# Mutating an antibody against a bacterial YlxR protein

Our starting design was an antibody Fv modelled against a lysine- and arginine-rich face of a bacterial YlxR domain-containing protein. The structures and outcomes we will discuss are all computed predictions, with no experiment behind them.

The starting design: VH: QVQLVQSGAEVKKPGSSVKVSCKASGGNFRDYEHHWVRQAPGQGLEWMGEISLLMGSTDYNQRFKGRVTITADESTSTAYMELSSLRSEDTAVYYCARLRLAPDGEVTVIWGQGTLVTVSS VL: DIVMTQTPLSLSVTPGQPASISCRSSQSLGKSQAKYGIHWYLQKPGQSPQLLIYELSNRASGVPDRFSGSGSGTDFTLKISRVEAEDVGVYYCMQRGKPPDTFGQGTKLEIK

The target: MKGKKKSPLRKCVITNDMKPKKELIRIVRTPEGEVLLDHTSKKSGRGAYISSDQSVIEEAKKKNTLARHLKVDIPEQLYEELLLEANKGNKS

Folding the sequences together gives this model.
Amino acid sequence: MKGKKKSPLRKCVITNDMKPKKELIRIVRTPEGEVLLDHTSKKSGRGAYISSDQSVIEEAKKKNTLARHLKVDIPEQLYEELLLEANKGNKS
Amino acid sequence: QVQLVQSGAEVKKPGSSVKVSCKASGGNFRDYEHHWVRQAPGQGLEWMGEISLLMGSTDYNQRFKGRVTITADESTSTAYMELSSLRSEDTAVYYCARLRLAPDGEVTVIWGQGTLVTVSS
Amino acid sequence: DIVMTQTPLSLSVTPGQPASISCRSSQSLGKSQAKYGIHWYLQKPGQSPQLLIYELSNRASGVPDRFSGSGSGTDFTLKISRVEAEDVGVYYCMQRGKPPDTFGQGTKLEIK
């Protein structure tokens, strides 16, 4: 890494908008196959970002978009964790 | 039909390293997963690993036991694969491939022309 | 690692006749793993591979409709309804549903 300062934009896989990382929640499918929220943005595996927004998370659940991006079934518990995380920001 | 351009063929001694580059003319570098796949002479395809800047993810095939390192330079639209501690069985054509999943669900994959790496004493 | 086993490893087909290639995974793939993780590639002689079928059954751009893919669980199939001379090459199935990504060993298709 060469100390370059760039806007840390990532794509929300639901809305397709580029957003600052702080407005997004990272989900990762680890090499072991677990699907987790990644609060560090450092976990290894296949990642996807979703807006920290209740309506976006509800759409993701309805359309099953995360399963497509992560290539794994998404446990119901994960959506509950995502909604809780979005509520900490109180942005809906 | 657009192809990725890879660095030229290399002849290496056992124990050394090789770093292969893969550059695209144009396109949005961040939209792609950047994969590396090799093919030994007369053999099938073997996946080595991938990196995605957009999704913040990396994944390596553990069969290489940490000998492979995949990096990317967005400013030059170039991905790199470095394979260390080379052995004769690492003689192969090394391909880069870029995969994009579009919002409408279409998948596109662009492959480089391949880079022959020969490992011999 | 999931081993993908292709059969046959080689086939010789008269132009205009159908061809079918089987790919079997060493472990059953879940619905999302199979639906989003199964792809087929064609490597024509002297060329790099090219995407043929993505996500189990979708044809890549420019791929004729005589190619189709299907399957579930452990069993996946590529069919060519009418083989043409341009179809010569080696066909690979590939799974991306359970790390690491793995390819089948390839099926060489020749024209009789």
């Amino acid at each position: 890494m060469k100390g370059k300062k760039k806007s840390p934009l990532r794509k929300c896989v639901i809305t397709n908008d580029m957003k600052p990382k702080k407005e997004l929640i990272r989900i990762v499918r680890t090499p072991e196959g677990e699907v987790l929220l990644d609060h560090t943005s450092k976990k290894s595996g296949r990642g996807a970002y979703i807006s920290s927004d209740q309506s976006v998370i509800e759409e993701a659940k309805k359309k099953n978009t995360l399963a497509r991006h992560l290539k794994v079934d998404i446990p119901e518990q994960l959506y509950e964790e995502l909604l809780l995380e979005a509520n900490k920001g109180n942005k809906s | 039909q657009v192809q990725l351009v890879q660095s030229g063929a290399e002849v290496k001694k056992p124990g050394s390293s090789v770093k292969v580059s893969c550059k695209a003319s144009g396109g949005n570098f961040r939209d792609y997963e950047h994969h590396w796949v090799r093919q030994a002479p007369g053999q099938g395809l073997e996946w080595m690993g991938e990196i995605s800047l957009l999704m913040g993810s990396t994944d390596y095939n553990q069969r290489f036991k940490g000998r492979v390192t995949i990096t990317a330079d967005e400013s030059t639209s170039t991905a790199y694969m470095e394979l260390s501690s080379l052995r004769s069985e690492d003689t192969a054509v090394y391909y880069c491939a870029r995969l994009r999943l579009a919002p409408d669900g279409e998948v596109t994959v662009i492959w480089g022309q391949g880079t022959l790496v020969t490992v011999s004493s | 690692d999931i081993v993908m086993t292709q059969t046959p490893l080689s086939l010789s087909v008269t132009p205009g006749q159908p061809a079918s290639i089987s790919c079997r995974s060493s472990q059953s793939l879940g619905k999302s793993q199979a639906k989003y993780g199964i792809h087929w590639y064609l490597q024509k002689p002297g060329q790099s591979p090219q995407l043929l079928i993505y996500e189990l059954s979708n044809r890549a751009s420019g791929v004729p409709d005589r190619f189709s893919g299907s399957g579930s669980g452990t069993d996946f199939t590529l069919k060519i309804s009418r083989v043409e001379a341009e179809d010569v090459g080696v066909y690979y199935c590939m799974q991306r549903g359970k790390p690491p990504d793995t390819f089948g060993q390839g099926t060489k298709l020749e024209i009789k």

H: and L: mark the antibody's heavy and light chains, and target residues have no prefix. Numbering runs sequentially along each chain rather than following an antibody scheme.

Acidic side chains met several of the target's positive charges. H:E33 and H:E50 formed salt bridges with R46, H:D31 with K11, and L:E55 with R68. In CDR-H2, H:L54 lay against K11 and M18, and H:M55 against V13 and A48. From CDR-H3, H:L101 rested on R68 and H69, and H:P103 on N16.

The light chain set L:Y36 against A67 and R68, while L:S32 hydrogen-bonded to D73. Like charges also came close: H:R30 sat near R10, and L:R96 near R46 and K71. This design was our first lead.

## 1. H:M55T and H:L101W

With H:M55T and H:L101W, predicted affinity stayed about level, and neither mutation was kept. The short threonine gave up methionine's packing on V13 and A48 and only grazed G47 and A48. Tryptophan covered R68 and H69, as leucine had. The mutations may each have been neutral, or they may have offset one another.

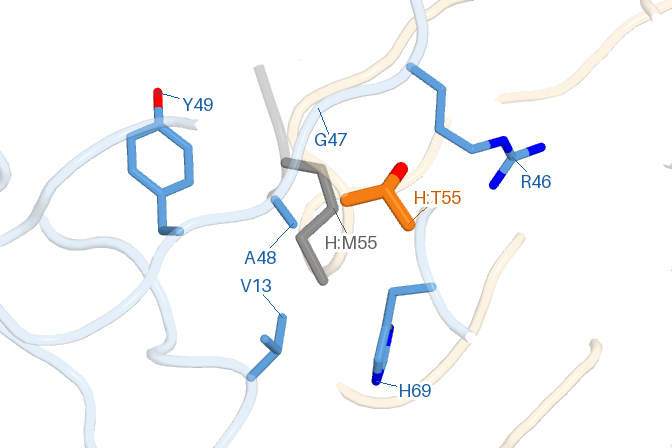
H:M55T near V13, G47 and A48, with the old side chain in gray, the new one in orange and target residues in blue. The close-ups each come from a single predicted structure, whose polar contacts are dashed; a bond that most other predictions lack is treated as absent in the text.

## 2. H:E33D and H:G105Y

The pair H:E33D and H:G105Y was strongly disfavored by the calculation. In the current lead, H:E33 in CDR-H1 paired with R46, and the backbone of H:G105 in CDR-H3 hydrogen-bonded to R68. The mutant could not be placed reliably, so we have no new contacts to read. Perhaps aspartate fell short of R46, or tyrosine crowded the loop.

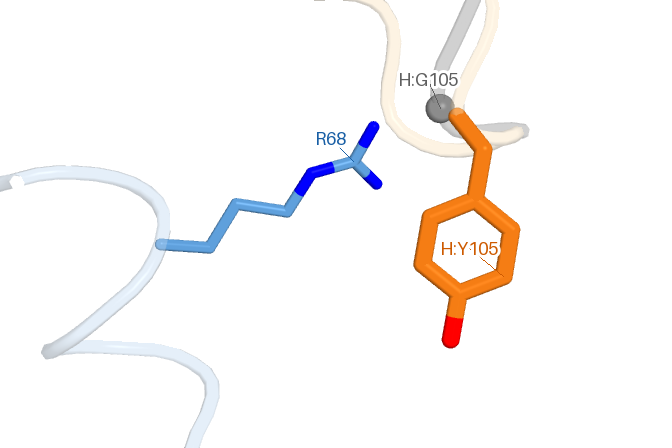
H:G105Y beside R68, with the mutant superimposed on the earlier design's pose.

## 3. H:D31E and L:P99G

Combining H:D31E with L:P99G was expected neither to help nor to hurt, so the current lead stood. Despite keeping the charge, glutamate lost the salt bridge to K11. In CDR-L3, glycine merely brushed R29 and P31, whereas proline had rested on R29. This suggests that neither original contact was essential.

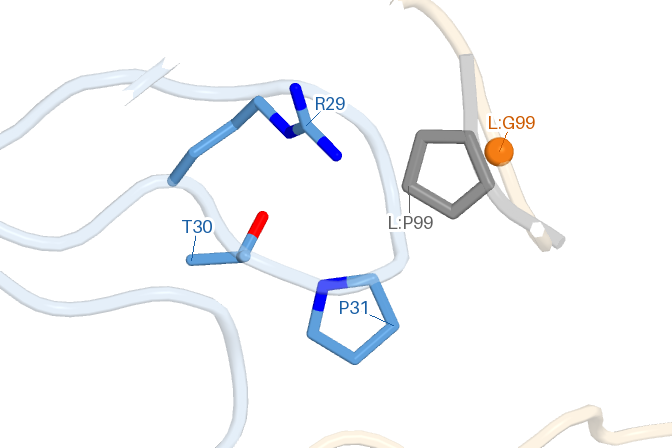
L:P99G alongside R29, T30 and P31.

## 4. H:G105Q and L:P99W

The calculation was indifferent to H:G105Q with L:P99W, and both were set aside. Glutamine preserved the backbone hydrogen bond to R68, and H:A102 gained a similar bond. Tryptophan, for all its size, made only glancing contact with R29. Position H:105 apparently could accept a side chain, so losing glycine was unlikely by itself to explain mutant 2.

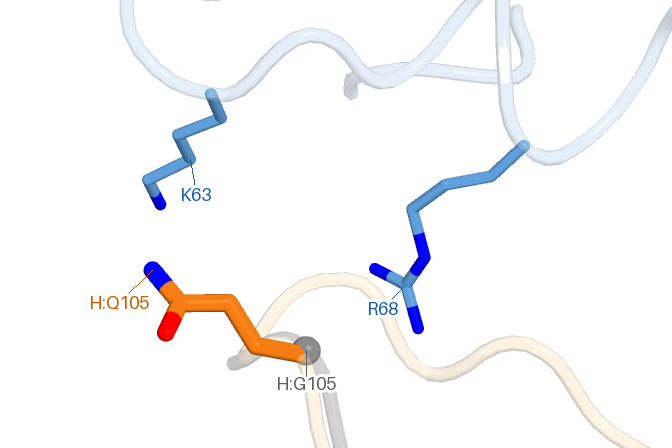
H:G105Q near K63 and R68, with the old binder superimposed on the new pose.

## 5. L:Y36F

On its own, L:Y36F left predicted binding essentially unchanged, and tyrosine stayed. Phenylalanine at this CDR-L1 position still lay against A67 and R68, and also reached K71. Since the side chains differ only by a hydroxyl, that group probably contributed little.

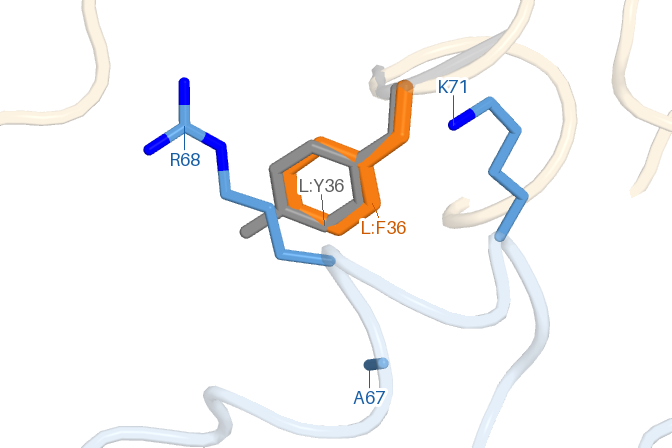
L:Y36F with A67, R68 and K71.

## 6. H:M55D and H:G105D

Together, H:M55D and H:G105D were predicted to improve binding, and this mutant became the current lead. Where methionine had covered V13 and A48, H:D55 formed a salt bridge with R26 and settled against G47, hydrogen-bonding to its backbone. H:D105 only skimmed R68, without glycine's backbone bond.

Extra negative charge plausibly suited this basic surface. The new salt bridge makes a tempting explanation, but the mutations arrived together, so we cannot credit either alone.

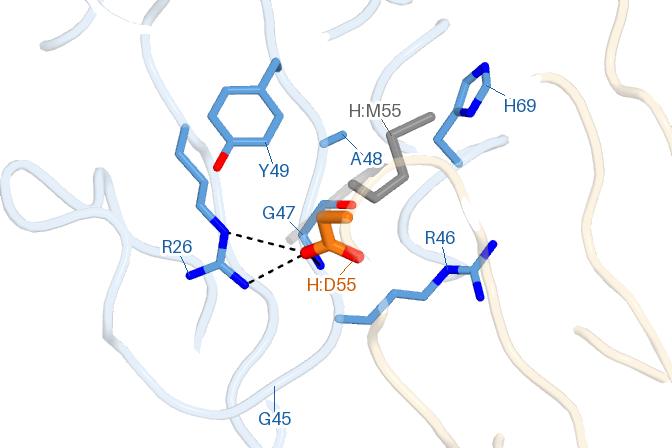
H:M55D among R26, R46, G47 and A48.

## 7. L:Y36R

Predicted affinity rose with L:Y36R, which joined both aspartates in the current lead. Arginine retained tyrosine's packing on A67 and R68, extended it to V72, and formed a salt bridge with D73. Nearby, L:S32 lost some of its contact with D73.

Even this basic face offered an acidic partner. Arginine probably suited the spot because its long stem could lie along the surface while its charged tip reached the aspartate.

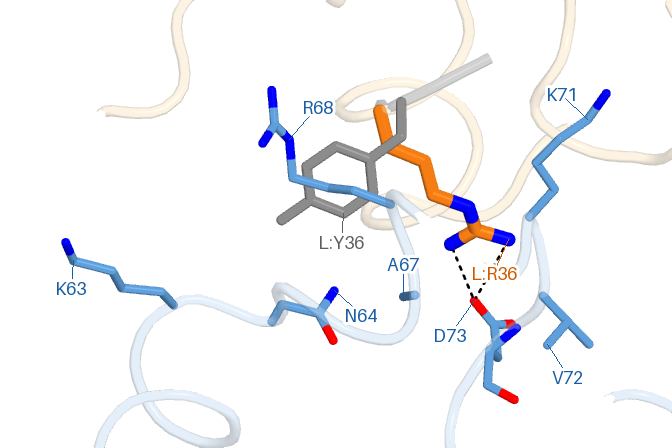
L:Y36R next to A67, R68, V72 and D73.

## 8. H:D55A

The mutation H:D55A made little difference to predicted affinity and was not adopted. The R26 salt bridge disappeared, but alanine's backbone hydrogen-bonded to that of G47, and both it and H:S57 leaned on R46.

So the salt bridge looked dispensable. The gain in mutant 6 may have come from H:G105D or from removing methionine, or alanine's new contacts may have made up for the lost charge.

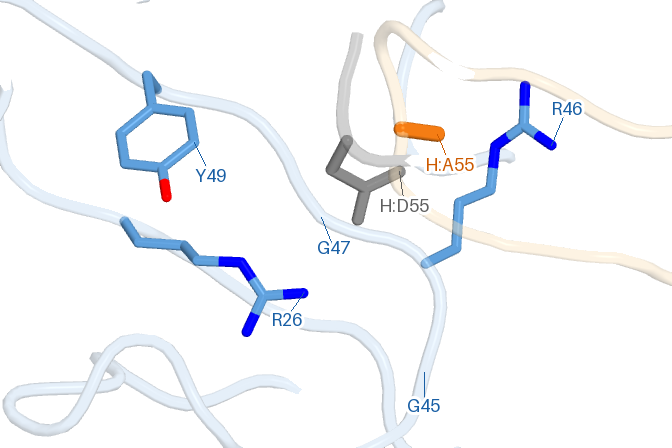
H:D55A with R26, R46 and G47.

## 9. H:L101H and H:P103T

Changing CDR-H3 through H:L101H and H:P103T was expected to hurt, and the pair was dropped. Histidine still met R68 and H69, but threonine lost proline's contact with N16 and found no lasting substitute. L:R36 also came away from R68. Proline's rigidity may have shaped the loop, or histidine may have been too polar a replacement for leucine; this mutant could not separate those ideas.

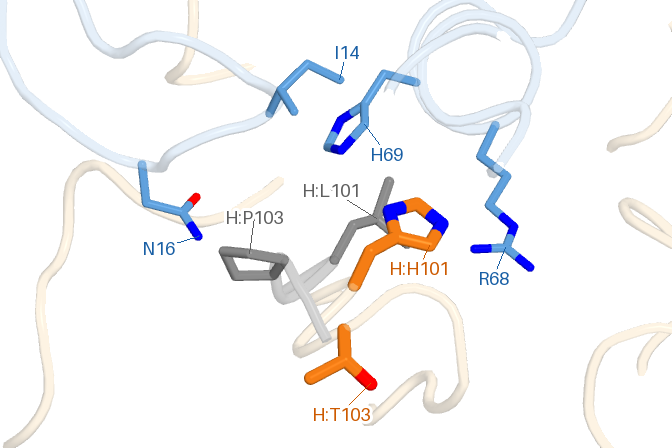
H:L101H and H:P103T facing I14, N16, R68 and H69.

## 10. L:R36F

Next, L:R36F was predicted to impair binding, so arginine remained. Phenylalanine lay against N64, A67 and R68, but lacked both the V72 contact and the D73 salt bridge. Recall that tyrosine and phenylalanine had been about equal. Arginine had now been favored over each in a single mutation, supporting the inference that its reach toward V72 and D73 mattered.

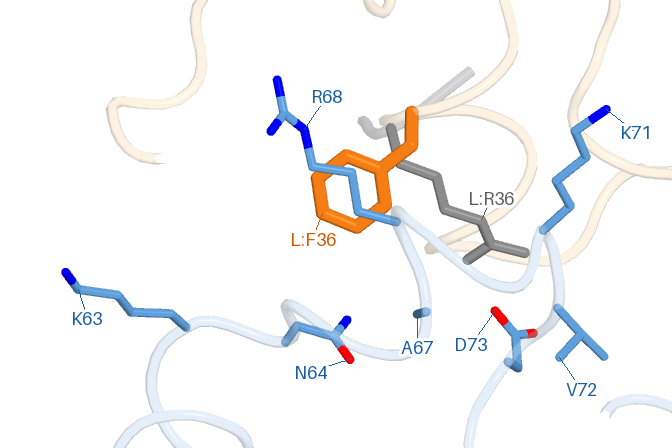
L:R36F amid N64, A67, R68, V72 and D73.

## 11. H:E33I and H:S52R

Predicted affinity fell sharply with H:E33I and H:S52R, and the current lead was unchanged. Isoleucine removed an acidic partner of R46, while arginine added positive charge where a CDR-H2 serine had lightly touched that same residue. No trustworthy pose emerged, so repulsion is only a plausible explanation. Both mutants that altered H:E33 had fared very poorly, though each carried another mutation.

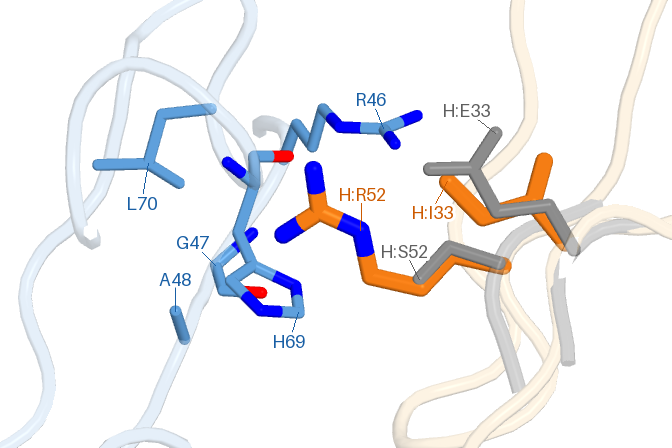
H:S52R and H:E33I near R46, G47 and H69, with the mutant overlaid on the earlier design's pose.

## 12. H:G56D and L:D101Q

The combination of H:G56D and L:D101Q was favored by the calculation, and both entered the current lead. In CDR-H2, a glycine with no consistent contact became an aspartate paired with R10. H:R30 now also packed against R10 and M18. In CDR-L3, glutamine surrendered aspartate's salt bridge to K71 and scarcely touched it.

In effect, a negative charge moved across the interface. It may have been more useful by R10, where it could ease repulsion from H:R30, but neither mutation was tried alone.

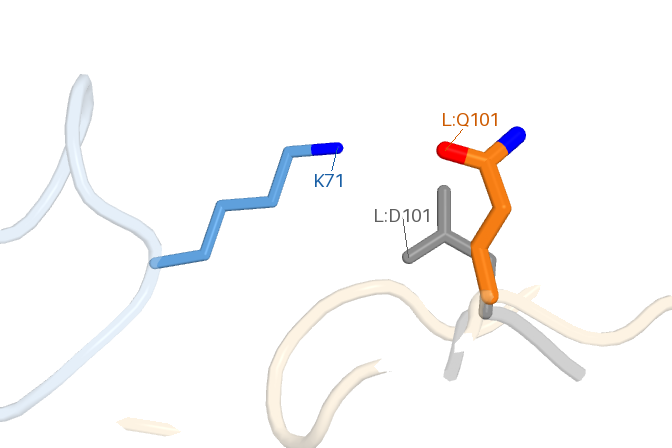
L:D101Q beside K71.

## 13. H:L54P and L:P99E

With H:L54P and L:P99E, predicted affinity fell, and neither was retained. Leucine had by now come to rest on H69, whereas proline only brushed R10 and Y49. L:E99 exchanged packing on K71 for a salt bridge with R29, and L:R36 lost contact with R68. The new ion pair apparently could not offset the lost packing, or the effect on loop shape of adding one proline and removing another.

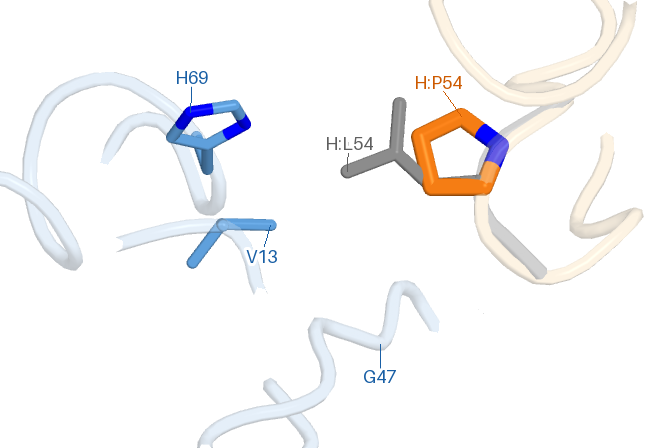
H:L54P with V13, G47 and H69.

## 14. L:R96G

The single mutation L:R96G was expected to hurt badly and was discarded. This CDR-L3 arginine sat close to R46 and K71, so you might have expected its removal to relieve repulsion. Glycine, however, made no stable contact, and packing was lost between L:P99 and K71 and between H:R30 and R10. Arginine may have supported the arrangement of the loops, or glycine may have made its own loop too flexible.

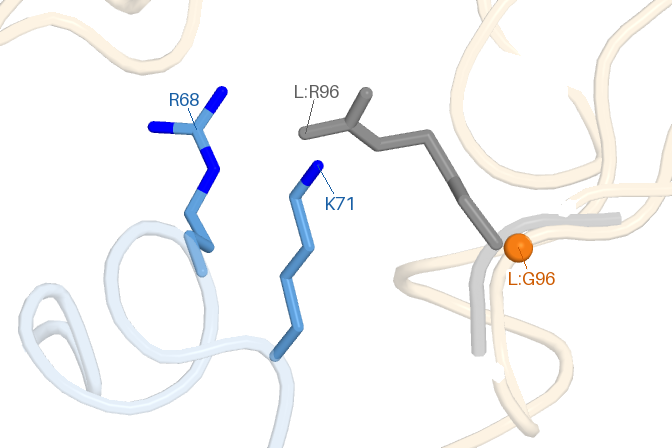
L:R96G near R68 and K71.

## 15. L:R96E

Reversing the charge with L:R96E was predicted to impair binding severely, so arginine stayed. Glutamate did lie against K71 and form a salt bridge with it, so the local contacts do not explain the result. Farther away, H:R30 lost its packing on R10 and M18, and H:L54 left H69.

Glycine's flexibility could not account for both mutants at this position. A structural role for arginine would fit both, although that remains an inference.

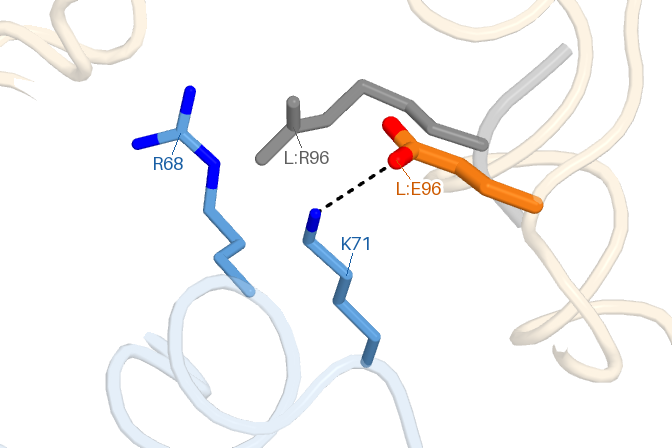
L:R96E near R68 and K71.

## What this target wants from a binder

The best design was mutant 12, which the calculation favored over the start by a wide margin. It carried H:M55D, H:G56D, H:G105D, L:Y36R and L:D101Q.

Its sequence: VH: QVQLVQSGAEVKKPGSSVKVSCKASGGNFRDYEHHWVRQAPGQGLEWMGEISLLDDSTDYNQRFKGRVTITADESTSTAYMELSSLRSEDTAVYYCARLRLAPDDEVTVIWGQGTLVTVSS VL: DIVMTQTPLSLSVTPGQPASISCRSSQSLGKSQAKRGIHWYLQKPGQSPQLLIYELSNRASGVPDRFSGSGSGTDFTLKISRVEAEDVGVYYCMQRGKPPQTFGQGTKLEIK

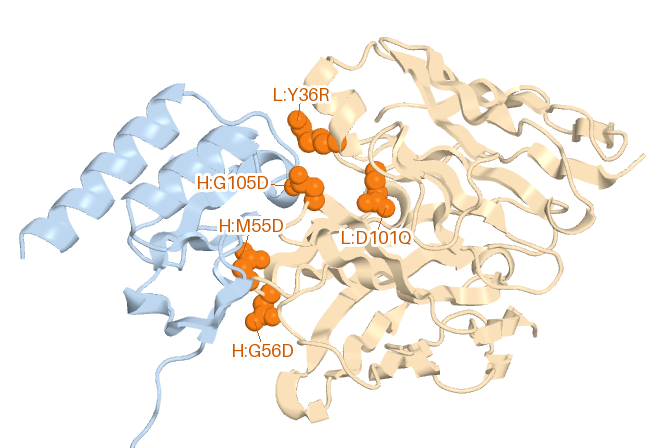
The whole final complex, with the target in pale blue, the binder in pale orange and side chains that differ from the start as orange spheres.

The predictions favor acidic side chains placed to meet particular basic residues. In the confidently modelled final interface, H:E33 and H:E50 paired with R46 and K71, H:D105 and L:E55 with R68, and H:D56 with R10. The bridges from H:D31 to K11 and from H:D55 to R26 appeared more expendable.

They also favor arginine at L:36, reaching D73, and at L:96, despite its positive neighbours. These preferences have the clearest support, since single mutations isolated them. Nonpolar packing by H:L54 and H:L101 around H69, H:P103 on N16 and L:P99 on K71 seems worth preserving, though that evidence came from paired mutations and some replacements were tolerated.

The predictions argue against an aromatic ring in place of L:R36, against glycine or glutamate at L:96 and, less certainly, against disturbing the acidic surroundings of R46. Above all, avoid judging a mutation by its new salt bridge alone: on this target, predicted affinity could fall even as one formed, while packing elsewhere was lost.